Designing a small binder for a Pseudomonas thermonuclease family protein

A surface made largely of strands and small side chains poses an awkward chemical problem: a binder has to bury the greasy parts while satisfying the backbone and polar groups among them. The site on this Pseudomonas thermonuclease family protein is of that kind, with valines, alanines and glycines bordered by charged residues and a helix. All structures and changes in binding described here come from computation, not from measurement.

Target sequence: MTLKRSLTILLLCTSFGGPLIAWSADNFRGVTVAVLDGDTVEVLTDQHEQRRIRLAGIDAPEKSQAYGQRSKQNLASMVAGKLVDVVDHGRDQYGRTVGSLSVGGLDVNAEQVKAGYAWAYTRYNRDSKLAALEENARRRHVGLWRDSKPIAPWEYRHSK

The starting design, a 63-residue minibinder: MEKVFYALAVFRGFYDISEAKEYGVSEEEVKEAIKELKEKGMKKPKSIEEYKKARKIVEEFFQ

At the outset, Phe5 in the binder's first helix lies across the target's Val33, Ala34, Ala80 and Gly81. The binder's Arg12, Phe14 and Tyr15 reach the target's stretch from Val33 to Val35 and its Glu42 and Gln50, while Ile48, Tyr51 and Arg55 come in from the binder's fourth helix. Every swap is made in the binder, on the running best, which begins as this design.

The first variant puts methionine in place of Ile48 and leucine in place of Arg55, and predicted binding is much weaker. Methionine keeps isoleucine's contacts with the target's Gly30, Thr45 and Asp46 and adds Val31 and Leu83. Leucine, however, cannot make arginine's hydrogen bond to the backbone of the target's Gly81 and finds no lasting partner. The lost bond may outweigh the wider hydrophobic contact, or methionine may itself fit poorly.

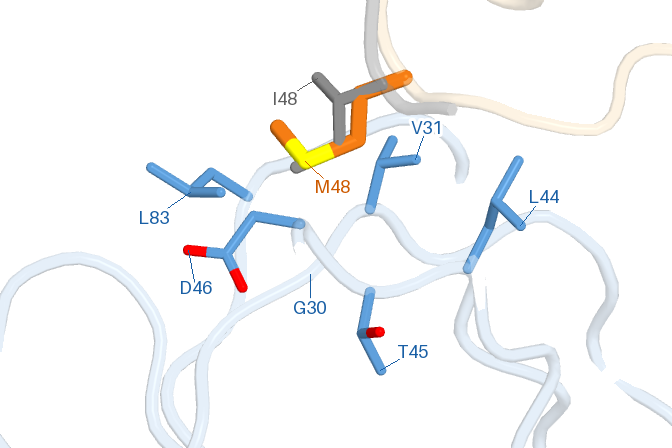
Methionine (orange) in place of Ile48 (gray), with target residues including Gly30, Val31 and Leu83 in blue. Dashes in these pictures mark polar contacts in a single prediction; only those that persist from model to model count as bonds in the text.

With histidine in place of Phe5 and arginine in place of Tyr15, the modelled interface deteriorates sharply. The binder can no longer be placed reliably, so there are no new contacts to read. Phe5 had covered a nonpolar patch, and Tyr15 had rested against the target's Val35 and hydrogen-bonded to its backbone. More polar side chains plausibly suit neither spot.

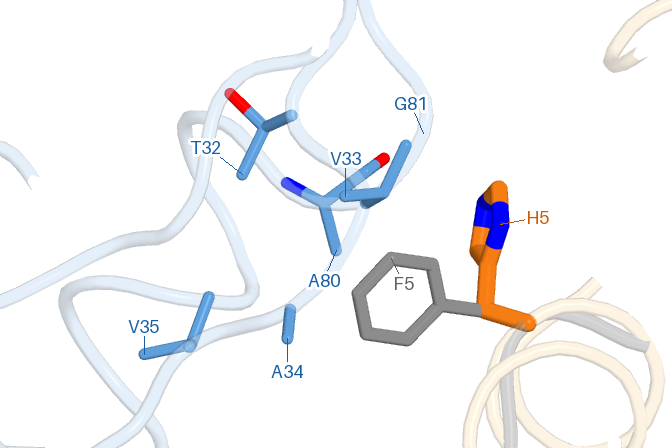
Histidine in place of Phe5, laid onto the earlier design's pose, near the target's Val33, Ala34 and Ala80.

Isoleucine in place of Met1, together with aspartate in place of Phe5, is predicted to impair binding severely. Again the position of the binder is uncertain. Met1 only grazed the target's Ala80 and Gly81, so suspicion falls mainly on aspartate, whose charge would be costly to bury against valine and alanine.

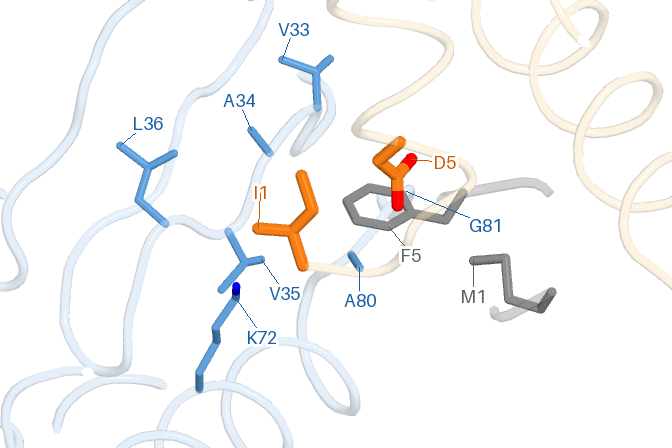
Aspartate in place of Phe5 and isoleucine in place of Met1, with the target's Val33, Ala34, Ala80 and Gly81.

Next come valine in place of Ile48 and isoleucine in place of Arg55, which are expected to hurt badly. The shorter valine retains the target's Asp46 but lets go of Gly30 and Thr45. Isoleucine merely brushes the target's Gly81, with no side-chain donor to offer its backbone. Both ends of this helical contact are thinned at once.

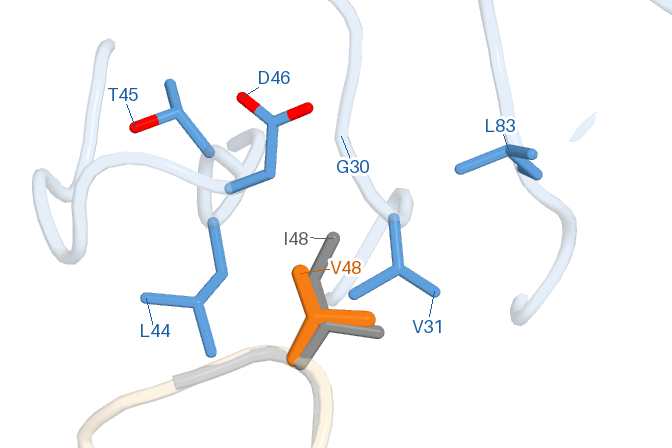
Valine in place of Ile48, beside the target's Gly30, Thr45 and Asp46.

Tyrosine in place of Phe5 and histidine in place of Tyr15 leave predicted binding far weaker. The new tyrosine stays against the target's Ala34 and Ala80 and hydrogen-bonds to the backbone of Val35, but loses Val33 and Gly81. Histidine gives up Tyr15's bond to that same backbone and only skims the target's Val35 and Lys72. The bond has effectively moved to another binder residue, apparently at the price of nonpolar contact.

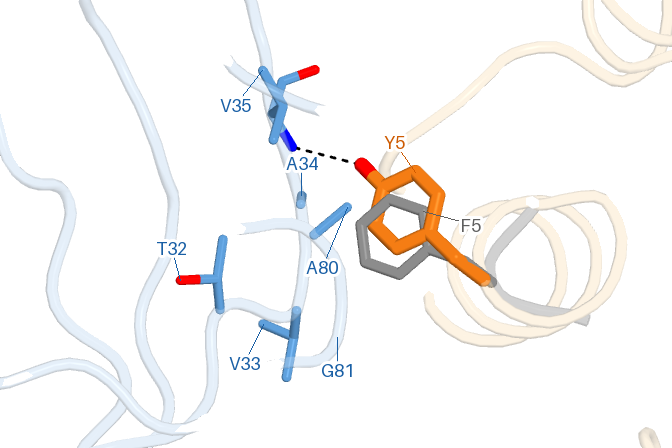
Tyrosine in place of Phe5, with the target's Val33, Ala34, Val35 and Ala80.

The modelled interface deteriorates greatly with isoleucine in place of Phe5 and valine in place of Phe14. No dependable arrangement of the complex emerges. Phe14, in a loop, had met the target's Ala34, Glu42 and Gln50. Both replacements are hydrophobic, which suggests that greasiness is not enough and that these smaller, beta-branched side chains lack the reach or shape of the rings.

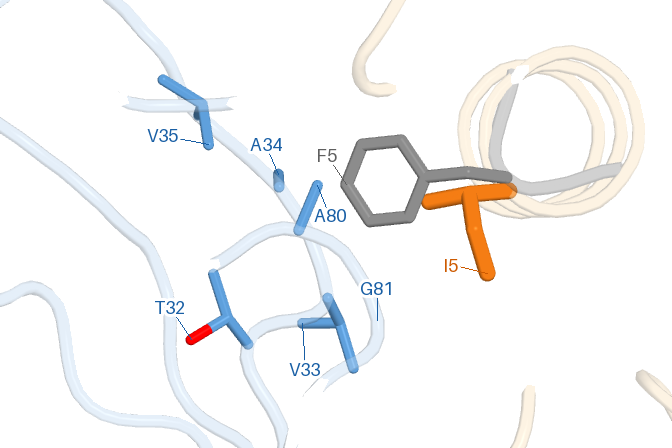
Isoleucine in place of Phe5, near the target's Val33, Ala34, Ala80 and Gly81.

With leucine in place of Phe14 and glutamine in place of Arg55, predicted binding is stronger. Leucine keeps the target's Ala34 and Gln50, leaves the charged Glu42 and picks up Val33, a more natural neighbor for a hydrocarbon. Glutamine preserves the hydrogen bond to the target's Gly81 backbone, showing that this bond needs no positive charge. The binder's Tyr15 also gains contact with the target's Ala34. Neither swap can be credited alone, and both go forward in the new running best.

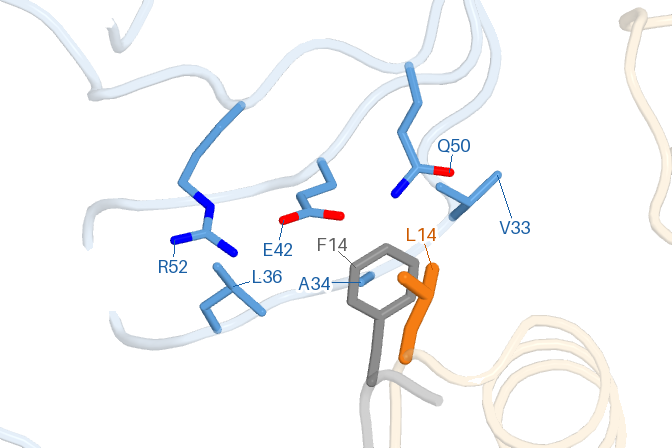
Leucine in place of Phe14, among the target's Val33, Ala34, Glu42 and Gln50.

Leucine in place of Phe5, paired with threonine in place of Leu14, is expected to hurt considerably. The model cannot settle on where the binder sits. Both old side chains covered the target's Val33 and Ala34; leucine lacks the ring's broad face and threonine is short and polar, so that patch is probably left poorly buried.

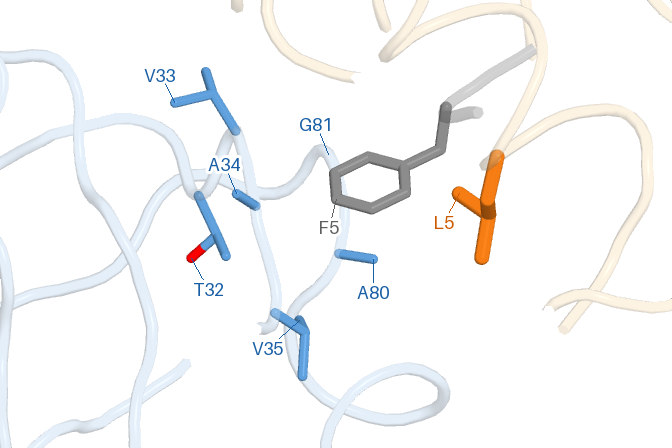
Leucine in place of Phe5, with the target's Val33, Ala34, Ala80 and Gly81.

Threonine in place of Lys46 and leucine in place of Ile48 are predicted to impair binding heavily. Threonine, like the lysine, makes only glancing contact with the target's Leu44 and His48. Leucine keeps the target's Gly30 and Asp46 but trades Thr45 for Val31. Isoleucine's particular branching may matter, though so modest a shift hardly accounts for so large a loss.

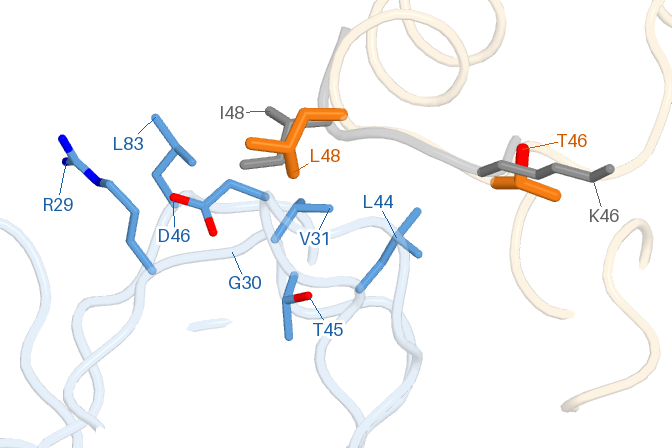
Leucine in place of Ile48 and threonine in place of Lys46, near the target's Gly30, Val31, Leu44 and Thr45.

Predicted binding becomes much weaker with glycine in place of Arg12 and leucine in place of Tyr51. The binder's placement is too doubtful to give contacts. Arg12 had touched the target's Val33 and hydrogen-bonded to Gln50, while Tyr51 spanned the target's Val31 and Val33. Losing that ring could uncover the valines, and glycine could also destabilize the first helix.

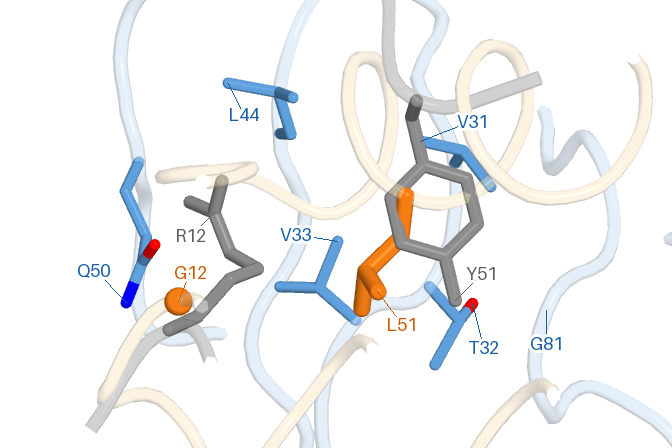
Leucine in place of Tyr51 and glycine in place of Arg12, laid onto the earlier design's pose, near the target's Val31, Val33 and Gln50.

Another variant has leucine in place of Glu2 and asparagine in place of Arg12, and the modelled interface improves. Glu2 had no steady partner, whereas leucine rests against Ala76 on the target's helix. Asparagine abandons arginine's contacts with the target's Val33 and Gln50, so these are evidently dispensable here. Elsewhere, the binder's Phe5 gains the target's Val35, and the binder's Glu19 forms a salt bridge with the target's Lys72. The new nonpolar contact is a plausible contributor, though the swaps are not tested apart. Both are kept in the running best.

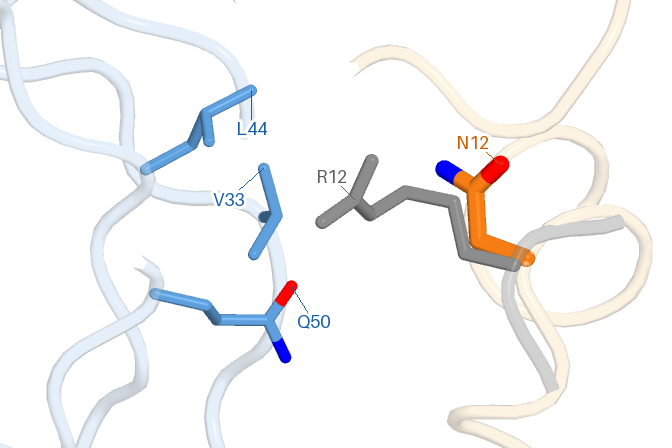
Asparagine in place of Arg12, with the target's Val33, Leu44 and Gln50.

Valine in place of Leu2 with threonine in place of Ile48 is expected to hurt. Valine seems too short to hold the target's Ala76. Threonine keeps the target's Gly30 and Asp46 and gains Val31, but loses Thr45 and Leu83, both of which isoleucine contacts in the running best. The binder's Glu19 also loses its salt bridge, so several losses could contribute.

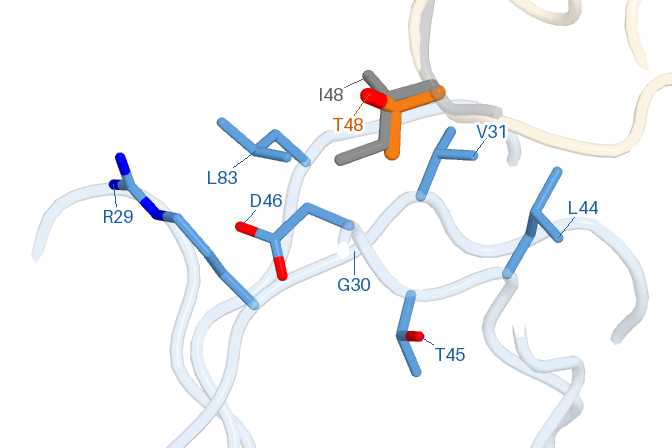
Threonine in place of Ile48, beside the target's Gly30, Val31, Thr45 and Leu83.

When lysine goes in place of Glu19 and glutamine in place of Tyr51, the modelled interface deteriorates drastically. No trustworthy binding geometry remains. Lysine would bring a positive charge toward the target's Lys72 where there had been a salt bridge. Glutamine removes the ring that by now covers the target's Val31, Val33 and Gly81. Either could be damaging.

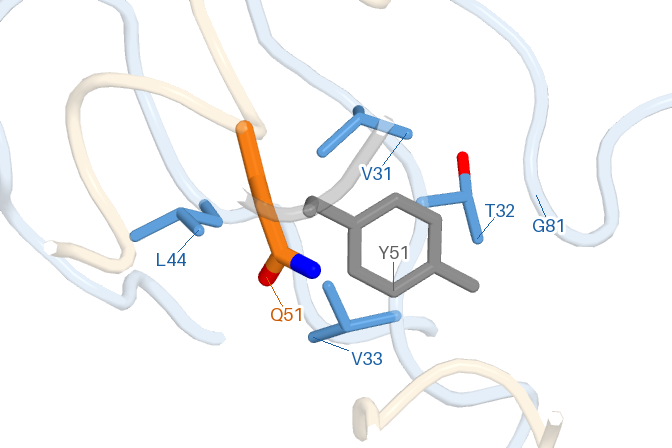
Glutamine in place of Tyr51, laid onto the earlier design's pose, near the target's Val31, Val33 and Gly81.

Serine in place of Glu19 and proline in place of Lys44 leave predicted binding essentially unchanged. The salt bridge to the target's Lys72 disappears, as does Lys44's faint contact with the target's Gln50, and neither new residue engages the target steadily. Unless proline compensates, the bridge is worth little, as is common for ion pairs exposed to water. This suggests that the previous variant suffered from repulsion or the missing tyrosine more than from the lost bridge. The running best stays as it is.

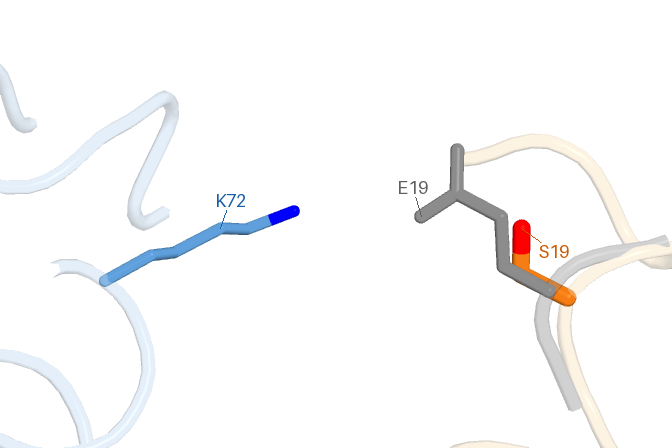
Serine in place of Glu19, with the target's Lys72.

Isoleucine in place of Phe5 returns, now with leucine in place of Ile48, and predicted binding is far weaker. The binder has no well-defined position. The swaps disturb both the ring that lies on the target's Val33 to Val35, Ala80 and Gly81 and the contact around the target's Gly30 and Thr45. Each has appeared in a much weaker variant before, again suggesting that shape matters even among hydrophobic side chains.

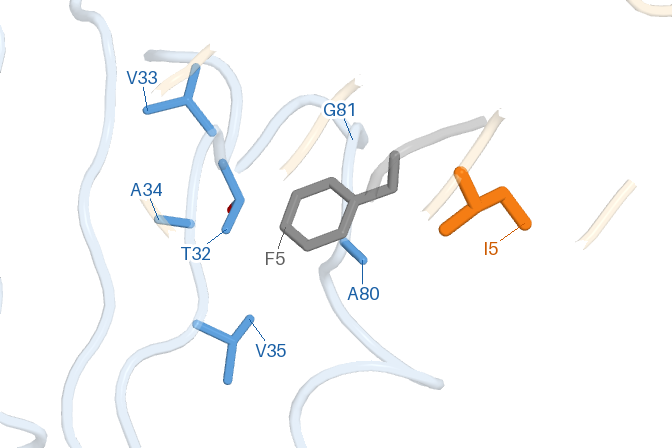
Isoleucine in place of Phe5, laid onto the earlier design's pose, with the target's Val33, Val35 and Ala80.

Glutamate in place of Lys46 and leucine in place of Ser47 are predicted to impair binding greatly. The complex cannot be modelled with any assurance. In the running best, these loop residues only brush the target's Leu44 and His48, so their contacts do not explain the result. An effect on the loop leading into the fourth helix is one possibility.

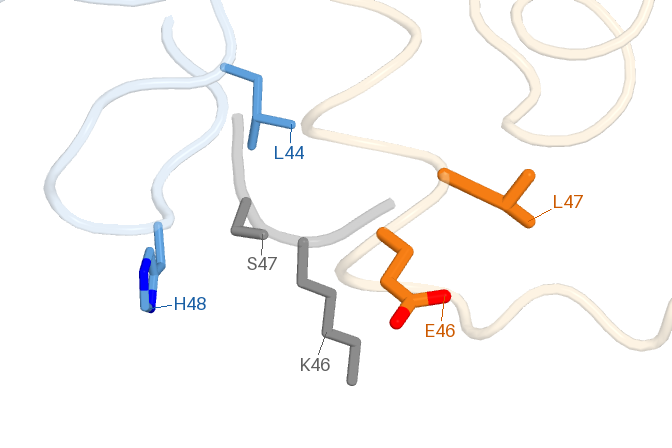
Glutamate in place of Lys46 and leucine in place of Ser47, laid onto the earlier design's pose, beside the target's Leu44 and His48.

With arginine in place of Leu14 and phenylalanine in place of Tyr15, the modelled interface deteriorates. Arginine keeps the target's Ala34 and forms a salt bridge with Glu42, but loses Val33 and comes close to the like-charged Arg52. Phenylalanine, lacking the hydroxyl, loses the bond to the target's Val35 backbone and all steady contact with it. The hydroxyl may be what holds the ring in position, and the new ion pair does not make up for the losses.

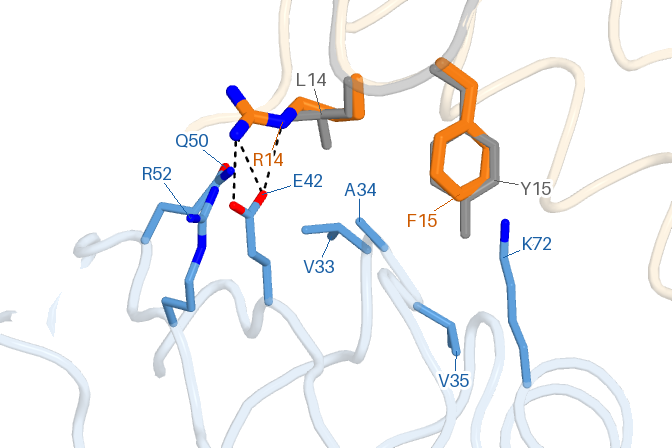
Arginine in place of Leu14 and phenylalanine in place of Tyr15, with the target's Ala34, Val35, Glu42 and Arg52.

Glycine in place of Pro45 along with phenylalanine in place of Tyr51 is expected to hurt. Phenylalanine covers the target's Val31, Val33 and Gly81 just as tyrosine does, and glycine, like proline, only grazes the target's Leu44. The contacts offer no explanation; a floppier loop or the missing hydroxyl could be responsible.

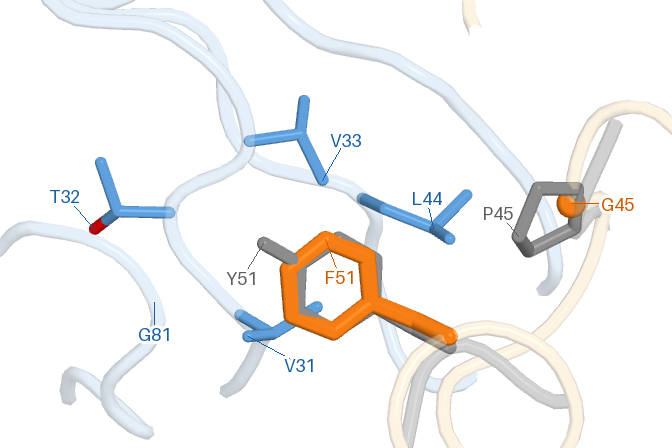
Phenylalanine in place of Tyr51 and glycine in place of Pro45, near the target's Val31, Val33, Leu44 and Gly81.

The best design overall therefore carries leucine in place of Glu2, asparagine in place of Arg12, leucine in place of Phe14 and glutamine in place of Arg55. Its predicted binding is much stronger than that of the starting design, and its interface is modelled with confidence.

Final sequence: MLKVFYALAVFNGLYDISEAKEYGVSEEEVKEAIKELKEKGMKKPKSIEEYKKAQKIVEEFFQ

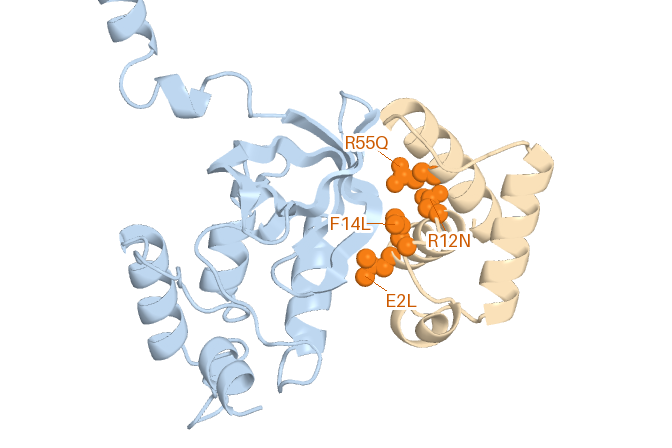
The whole final complex, with the target in pale blue, the binder in pale orange and the side chains that differ from the start as orange spheres.

Since the swaps all came in pairs, preferences at single positions remain inferences. The predictions favor a binder that covers the target's nonpolar strand surface with closely fitting side chains: phenylalanine at position 5 over Val33 to Val35, Ala80 and Gly81, tyrosine at 51 over Val31 and Val33, isoleucine at 48 against Gly30, Thr45, Asp46 and Leu83, and leucine at 14 on Val33 and Ala34. Leucine at 2 extends that cover to the target's Ala76. They also favor hydrogen bonds to the target's backbone, from tyrosine at 15 to Val35 and from glutamine at 55 to Gly81.

At the rim, the binder's Glu22 hydrogen-bonds to the target's Gln69, though its worth is untested, while the salt bridge from position 19 and the contacts of arginine at 12 appear optional. The predictions argue against replacing Phe5, Ile48 or Tyr51 even with close relatives, against purely hydrophobic side chains at 15 or 55, and against short or charged ones at 14. They also counsel caution with positive charge near the target's Arg52 or Lys72, and with changes to binder positions 45 to 47, however slight their contacts look.